Nanobody mutations against Caldicellulosiruptor Csm2

A tryptophan marks this site on Csm2, a CRISPR system Cms protein from Caldicellulosiruptor. It lies in a mostly helical surface where phenylalanine, methionine and aliphatic side chains mix with glutamates and lysines. All structures and outcomes described here were computed, and none was measured in an assay.

Target sequence, possibly one domain of the protein: MQKQKANQYNDEQNNRENKIWGDFVIEKMNLLLDKEKDRDGLLFYETAEEIGKMLVGKITMTQIRKVFSEIQKKSKIKNKINPKQEVKRIEMIMAYTVGRFRSDKNKNDWQSFFKVVKKAGDMVIQNKWTFDDYKNFFEAIIAYYRYHGGREQ

Starting nanobody: EVQLQASGGGFVQPGGSLRLSCAASGYTLSTYNMGWFRQAPGKEREFVSAIGRESVPLTYYADSVKGRFTISRDNSKNTVYLQMNSLRAEDTATYYCAPARLLLDAFFGRGIDYWGQGTQVTVSS

Here is the predicted structure of the unmutated complex.
Amino acid sequence: MQKQKANQYNDEQNNRENKIWGDFVIEKMNLLLDKEKDRDGLLFYETAEEIGKMLVGKITMTQIRKVFSEIQKKSKIKNKINPKQEVKRIEMIMAYTVGRFRSDKNKNDWQSFFKVVKKAGDMVIQNKWTFDDYKNFFEAIIAYYRYHGGREQ
Amino acid sequence: EVQLQASGGGFVQPGGSLRLSCAASGYTLSTYNMGWFRQAPGKEREFVSAIGRESVPLTYYADSVKGRFTISRDNSKNTVYLQMNSLRAEDTATYYCAPARLLLDAFFGRGIDYWGQGTQVTVSS
């Protein structure tokens, strides 16, 4: 909302480092959302709410659900998936999706959501989350997106 | 609804230092994430720094102030501080503090109905 580049005062210095809301979220995820550090899951669900709220008005429910449906599709075929391979497949799908929005006014929100998807997958790869944790995280994001006024279309 | 008071502004020469304070009465700041923002005349309000609540012990800085400003919290005084060193003319602005339940709301100032008067910082020769 009020995040902005500080290029008005010193273009060279103020334009060299850009941070988007995804950068702050993945730092929190990396440092605080290991299951051993967040044993009761309070920060896990709070972080999902933060993400869901940031997506309202930027990315539609239809767009978010496309990613989530890929996550749920494989969870129903338990004996045929490798969780680490599956999170990388979903990352690839998200990279393709985000690539279509490079010129969109909400490109930073797409990039932030990509960073979230990638970091959540990294938590699984690093054995910090199970695939169920990964799935539950995105279910929570969608729930809070709707709670904060997200629209179907 | 939370009412906060930012204070500690003033006039300072380039290279000088100031410490801003953000205090509240009637509730405990240690359970809130806190953000500092600033707004120069004719410009949009911009993020300066944030500190997580006690259970989220993280600090954050806008690139333009990183290395010069330090955010801190003193729960015994129910106060959050912004130590501003090596001040520059572009730091001239009205500075505001705002609480947030969600950390990202402390970055973007979301859900704030009233920003208060803020405290003026003027950096000039």

Residues are numbered sequentially along each chain, without an antibody numbering scheme. Every mutation was in the binder, and each trial was built on and compared with the baseline, the best design up to that point.

The first trial, Leu58Ile + Arg101Ile + Leu104Phe, underperformed the starting design in silico by a wide margin. In CDR2, Leu58 had rested against target Lys28 and Leu32. In CDR3, Arg101 had formed a salt bridge with target Glu49, while Leu104 lay against target Val25, Glu50 and Met54 and hydrogen-bonded to Glu50 through its backbone. The variant could not be placed reliably on the target, and the loss could not be assigned to any one mutation.

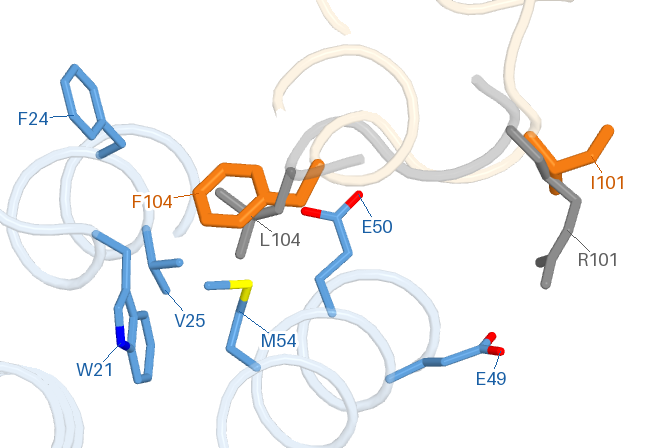
Leu104Phe and Arg101Ile near target Trp21, Phe24, Val25, Glu49, Glu50 and Met54, with old side chains in gray, new ones in orange and target residues in blue. These views use one predicted model apiece and draw its polar contacts as dashes; the discussion ignores those that don't recur across predictions.

Leu58Pro brought a predicted loss. No dependable pose replaced the one in which leucine met target Lys28 and Leu32. Proline reaches less far and constrains the backbone, either of which may have unsettled CDR2.

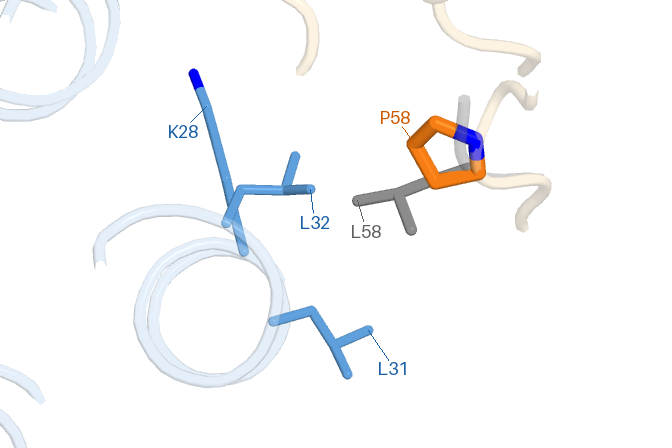
Leu58Pro laid onto the baseline pose, beside target Lys28, Leu31 and Leu32.

Leu104Arg produced a large predicted loss. The model no longer settled on a binding mode. Although target Glu50 offered an opposite charge, the leucine had also touched target Val25 and Met54, so the arginine probably brought a charged group into a space better suited to hydrocarbon.

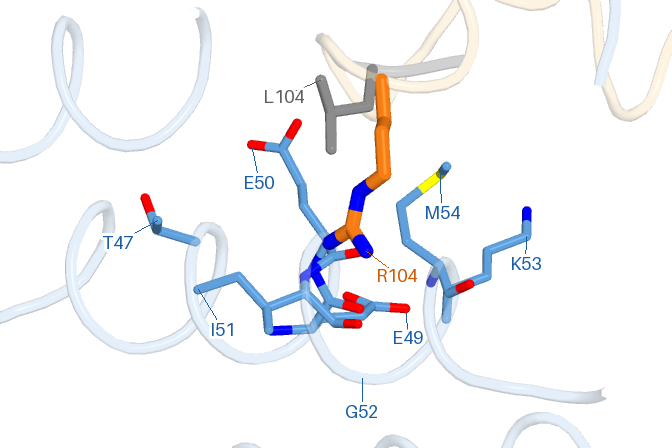
Leu104Arg laid onto the baseline pose, near target Glu49, Glu50, Lys53 and Met54.

Arg53Leu + Arg101Leu + Phe108Tyr underperformed heavily in silico. The two arginines had paired with target Glu46 and Glu49, and Phe108 in CDR3 had leaned on target Trp21 and Met54. Removing the charges while adding a hydroxyl to that ring left no trustworthy pose, and the effects could not be separated.

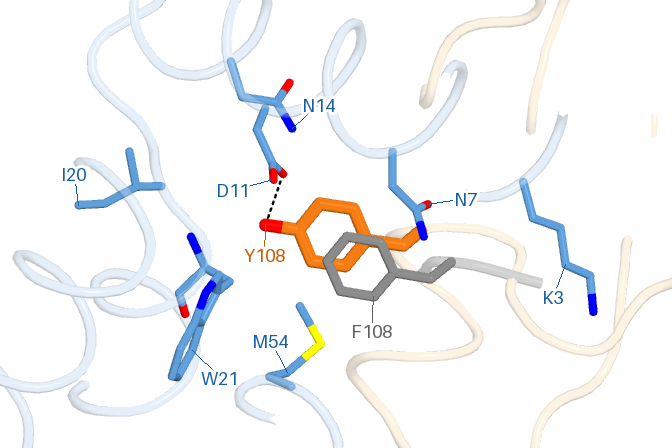
Phe108Tyr with target Ile20, Trp21 and Met54 among the surrounding residues.

Phe108Thr gave a predicted gain and became the baseline. Threonine kept the contact with target Met54 but gave up the one with Trp21. Elsewhere, binder Arg110 gained a hydrogen bond to the backbone of target Lys53, and binder Leu104 lost its backbone bond to target Glu50. The smaller side chain may have let CDR3 settle more comfortably, though this exchange of contacts did not clearly explain the gain.

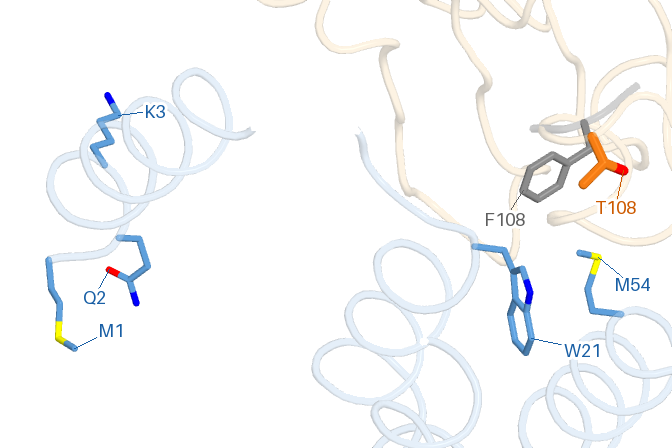
Phe108Thr with target Trp21 and Met54, and residues from the target's N-terminus.

With Leu103Lys, the predicted loss was large. This CDR3 leucine had hydrogen-bonded to target Glu50 through its backbone, and the variant had no convincing pose. Lysine could in principle make the same bond, so that contact did not explain the result. Its charge may have been unwelcome at this point in the loop.

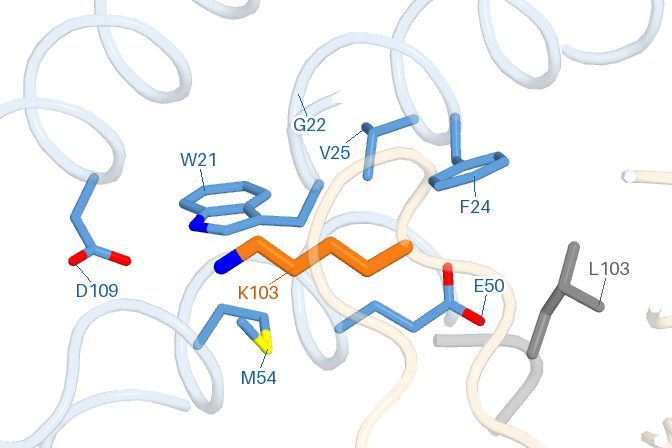
Leu103Lys laid onto the baseline pose, near target Trp21, Phe24, Val25, Glu50 and Met54.

Val56Ile performed about level with the baseline in silico and was not kept. In this baseline, the CDR2 valine only grazed target Lys28, Leu32, Leu43 and Glu46. Isoleucine, one carbon larger, packed against Leu32 and Leu43, but the closer hydrophobic contact brought no evident advantage.

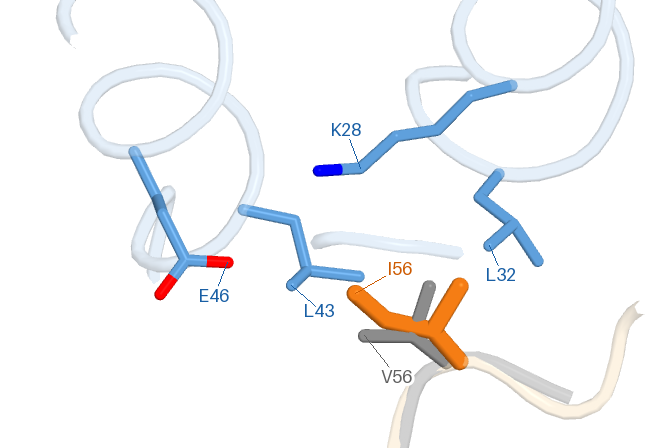
Val56Ile among target Lys28, Leu32, Leu43 and Glu46.

Leu102Arg underperformed sharply in silico. The CDR3 leucine had lain against target Glu46, Glu49 and Glu50, which might seem ideal company for arginine, yet the variant's placement was uncertain. Glutamates also have nonpolar methylene groups, and leucine may have fitted against these in a way the longer, charged side chain could not.

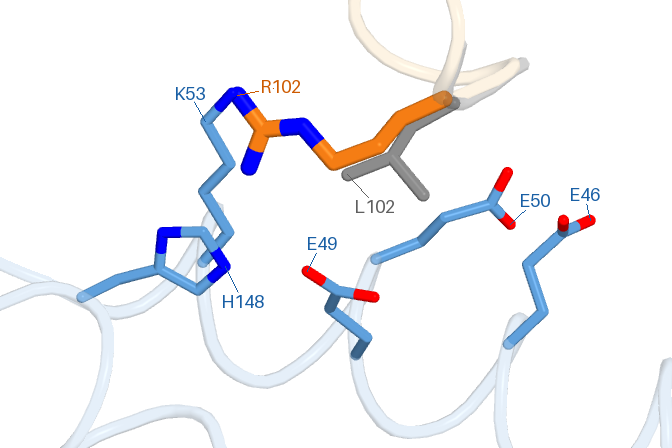
Leu102Arg laid onto the baseline pose, beside target Glu46, Glu49, Glu50 and Lys53.

A large predicted loss followed Val56Pro + Leu104Glu + Phe107Ser. Val56 had made only glancing contact, but Leu104 had sat against target Trp21, Val25, Glu50 and Met54, and Phe107 in CDR3 against target Trp21 and Phe24. No reliable pose emerged. Making both CDR3 side chains polar, with an acid next to target Glu50, was a plausible cause, although the proline may have contributed.

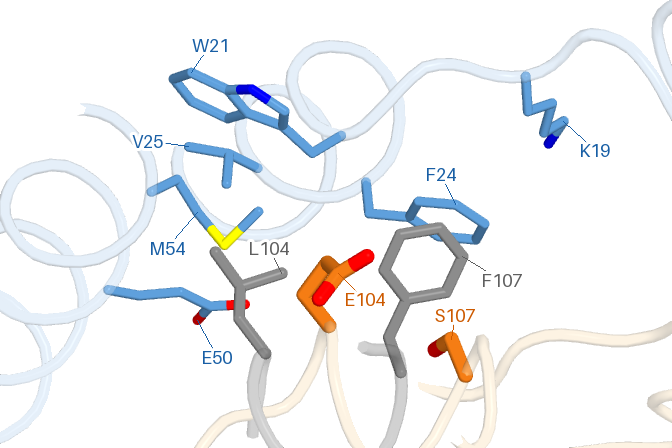
Leu104Glu and Phe107Ser near target Trp21, Phe24, Val25, Glu50 and Met54.

Arg53Pro underperformed the baseline in silico. The CDR2 salt bridge to target Glu46 disappeared, and proline found no stable partner. As the pose moved, binder Val56 met target Leu43 and binder Leu104 regained its backbone bond to target Glu50, while binder Thr108 and Arg110 lost their contacts with target Met54 and Lys53, respectively. The salt bridge may have helped position the nanobody, though proline could also have distorted the loop.

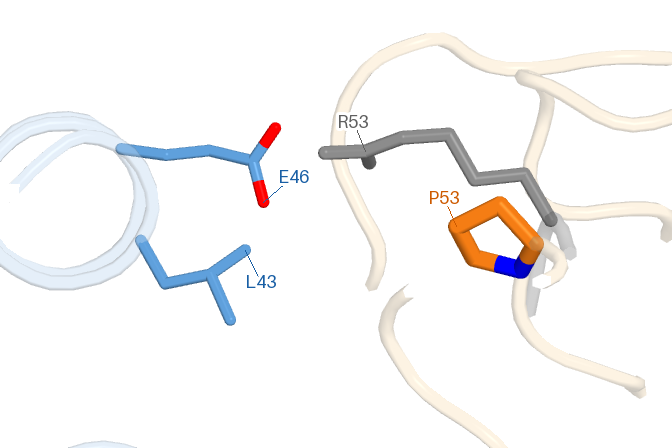
Arg53Pro near target Leu43 and Glu46.

Ser55Asp + Leu58Phe + Arg101Phe outperformed the baseline in silico, and all three were carried forward. Leu58 had touched target Lys28, Leu31 and Leu32; in a shifted pose, Phe58 covered target Phe24, Glu27, Lys28 and Leu31. Neither Asp55 nor Phe101 made a lasting contact, whereas the CDR2 serine had brushed target Leu43 and the arginine had paired with target Glu49.

Binder Leu103 also came to rest on target Phe24 and Lys28, and binder Val56 on target Leu43. Binder Leu102 lost touch with target Glu49, and the bond from binder Arg110 to target Lys53 broke. The broader aromatic packing at position 58 was an appealing explanation for the gain, but that mutation was not tested alone.

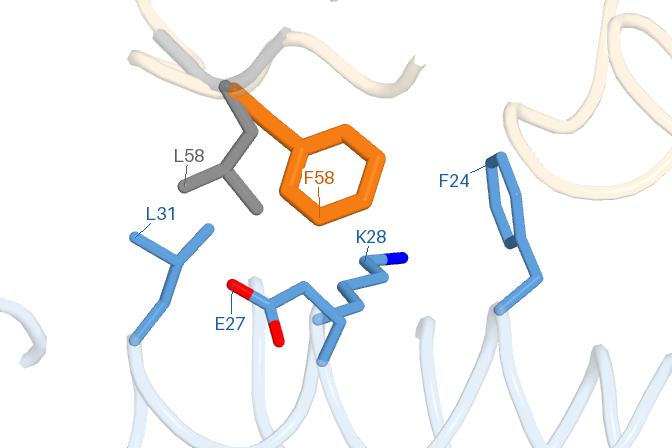
Leu58Phe against target Phe24, Glu27, Lys28 and Leu31, with the old binder laid onto the new pose.

For Phe107Val, the result was a large predicted loss. The ring had spanned target Lys19, Ile20, Trp21 and Phe24, whereas valine reached only Phe24. The pose moved, and binder Leu102 recovered its contact with target Glu49. Since valine is also nonpolar, this position appeared to need the size or flat face of the ring as well.

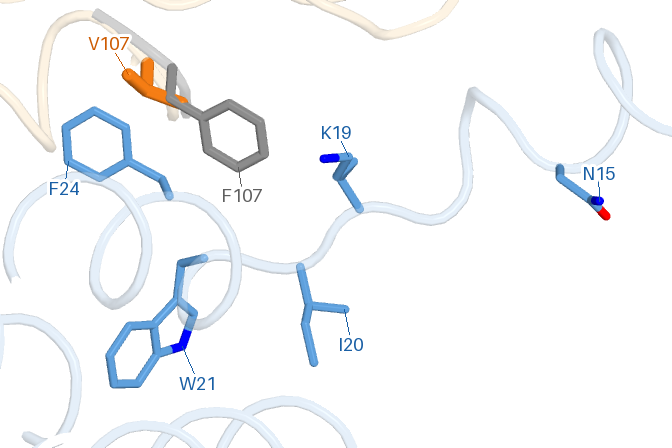
Phe107Val beside target Lys19, Ile20, Trp21 and Phe24.

Arg53Gln + Pro57Gly + Leu104Gly fell far below the baseline in silico. Arg53 had paired with target Glu46, and Pro57 in CDR2 had only skimmed target Leu31. Leu104 had nestled among target Trp21, Phe24, Val25, Glu50 and Met54, with its backbone bonded to Glu50. The variant lacked a credible pose, which could reflect the missing leucine, the lost charge or the flexibility of two glycines.

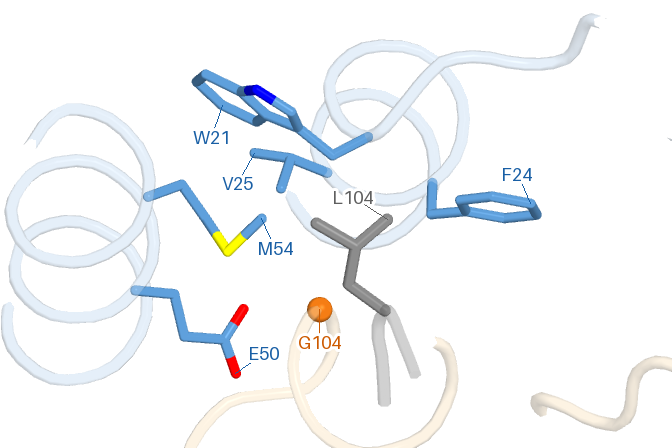
Leu104Gly amid target Trp21, Phe24, Val25, Glu50 and Met54.

Phe101Arg, a return to the starting residue, yielded a predicted gain and became the baseline. Neither side chain held a steady contact with the target, and the earlier salt bridge to target Glu49 did not return, so direct contacts did not explain the gain. Arginine may have suited an exposed position near an acidic surface. The result suggested that the earlier triple mutant had gained despite Arg101Phe.

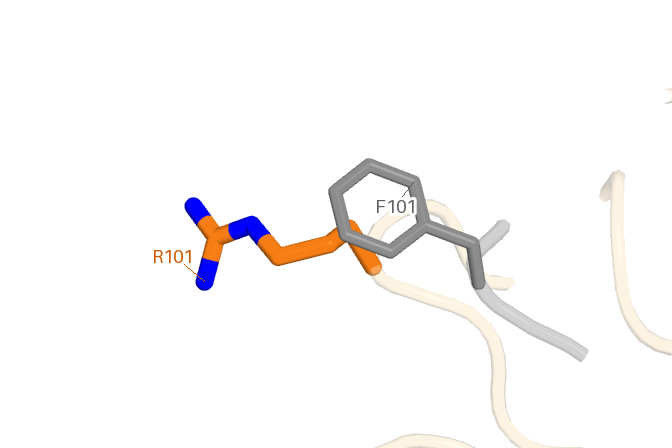
Phe101Arg, with no target residue close enough to be drawn.

Leu103Val + Leu104Phe + Thr108Ile came out as a large predicted loss. Leu103 had packed against target Phe24 and Lys28, Leu104 had filled the patch around target Trp21, Val25 and Met54, and Thr108 had touched Met54. All the replacements were nonpolar, yet no pose could be trusted. Shape therefore seemed to matter, though no single mutation could be blamed.

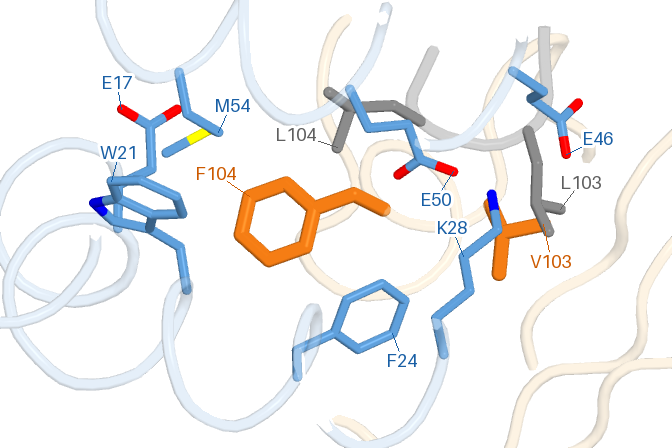
Leu104Phe and Leu103Val near target Trp21, Phe24, Lys28, Glu50 and Met54.

The best design overall carried Ser55Asp + Leu58Phe + Phe108Thr. It far outperformed the starting nanobody in silico, and its interface was predicted with confidence.

Final nanobody: EVQLQASGGGFVQPGGSLRLSCAASGYTLSTYNMGWFRQAPGKEREFVSAIGREDVPFTYYADSVKGRFTISRDNSKNTVYLQMNSLRAEDTATYYCAPARLLLDAFTGRGIDYWGQGTQVTVSS

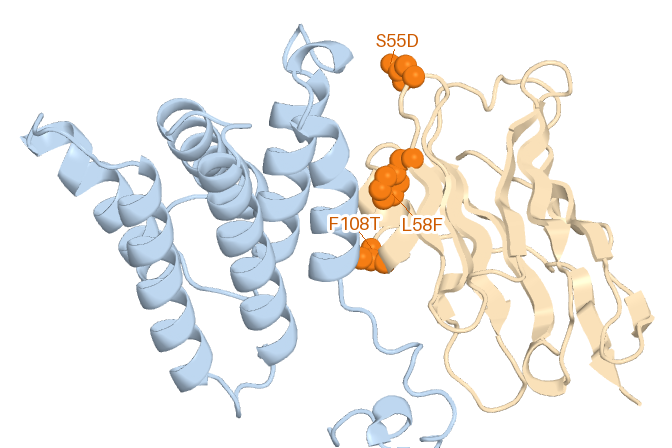
The whole final complex, with the target in pale blue, the binder in pale orange and side chains that differ from the start as orange spheres.

The predictions favored a binder that covers target Trp21, Phe24, Val25 and Met54 with well-fitted nonpolar side chains. In CDR3, that meant leucine at 104, a large aromatic at 107, and leucines at 102 and 103, with the backbones of 103 and 104 hydrogen-bonded to target Glu50. The smaller threonine was preferred to phenylalanine at binder position 108. Binder Phe58 and framework Tyr60 extended the cover over target Phe24 and Glu27, although neither was tested in isolation.

Around this core, the favored design paired binder Arg53 with target Glu46, binder Asp105 with target Lys53 and binder Asp63 with target Lys19; only the first pair was probed by mutation. Arginine was also preferred to phenylalanine at binder position 101, even without a steady contact. The predictions argued against positive charges at binder positions 102 to 104 despite the nearby target glutamates, against a smaller side chain at 107, and against proline at 53 or 58.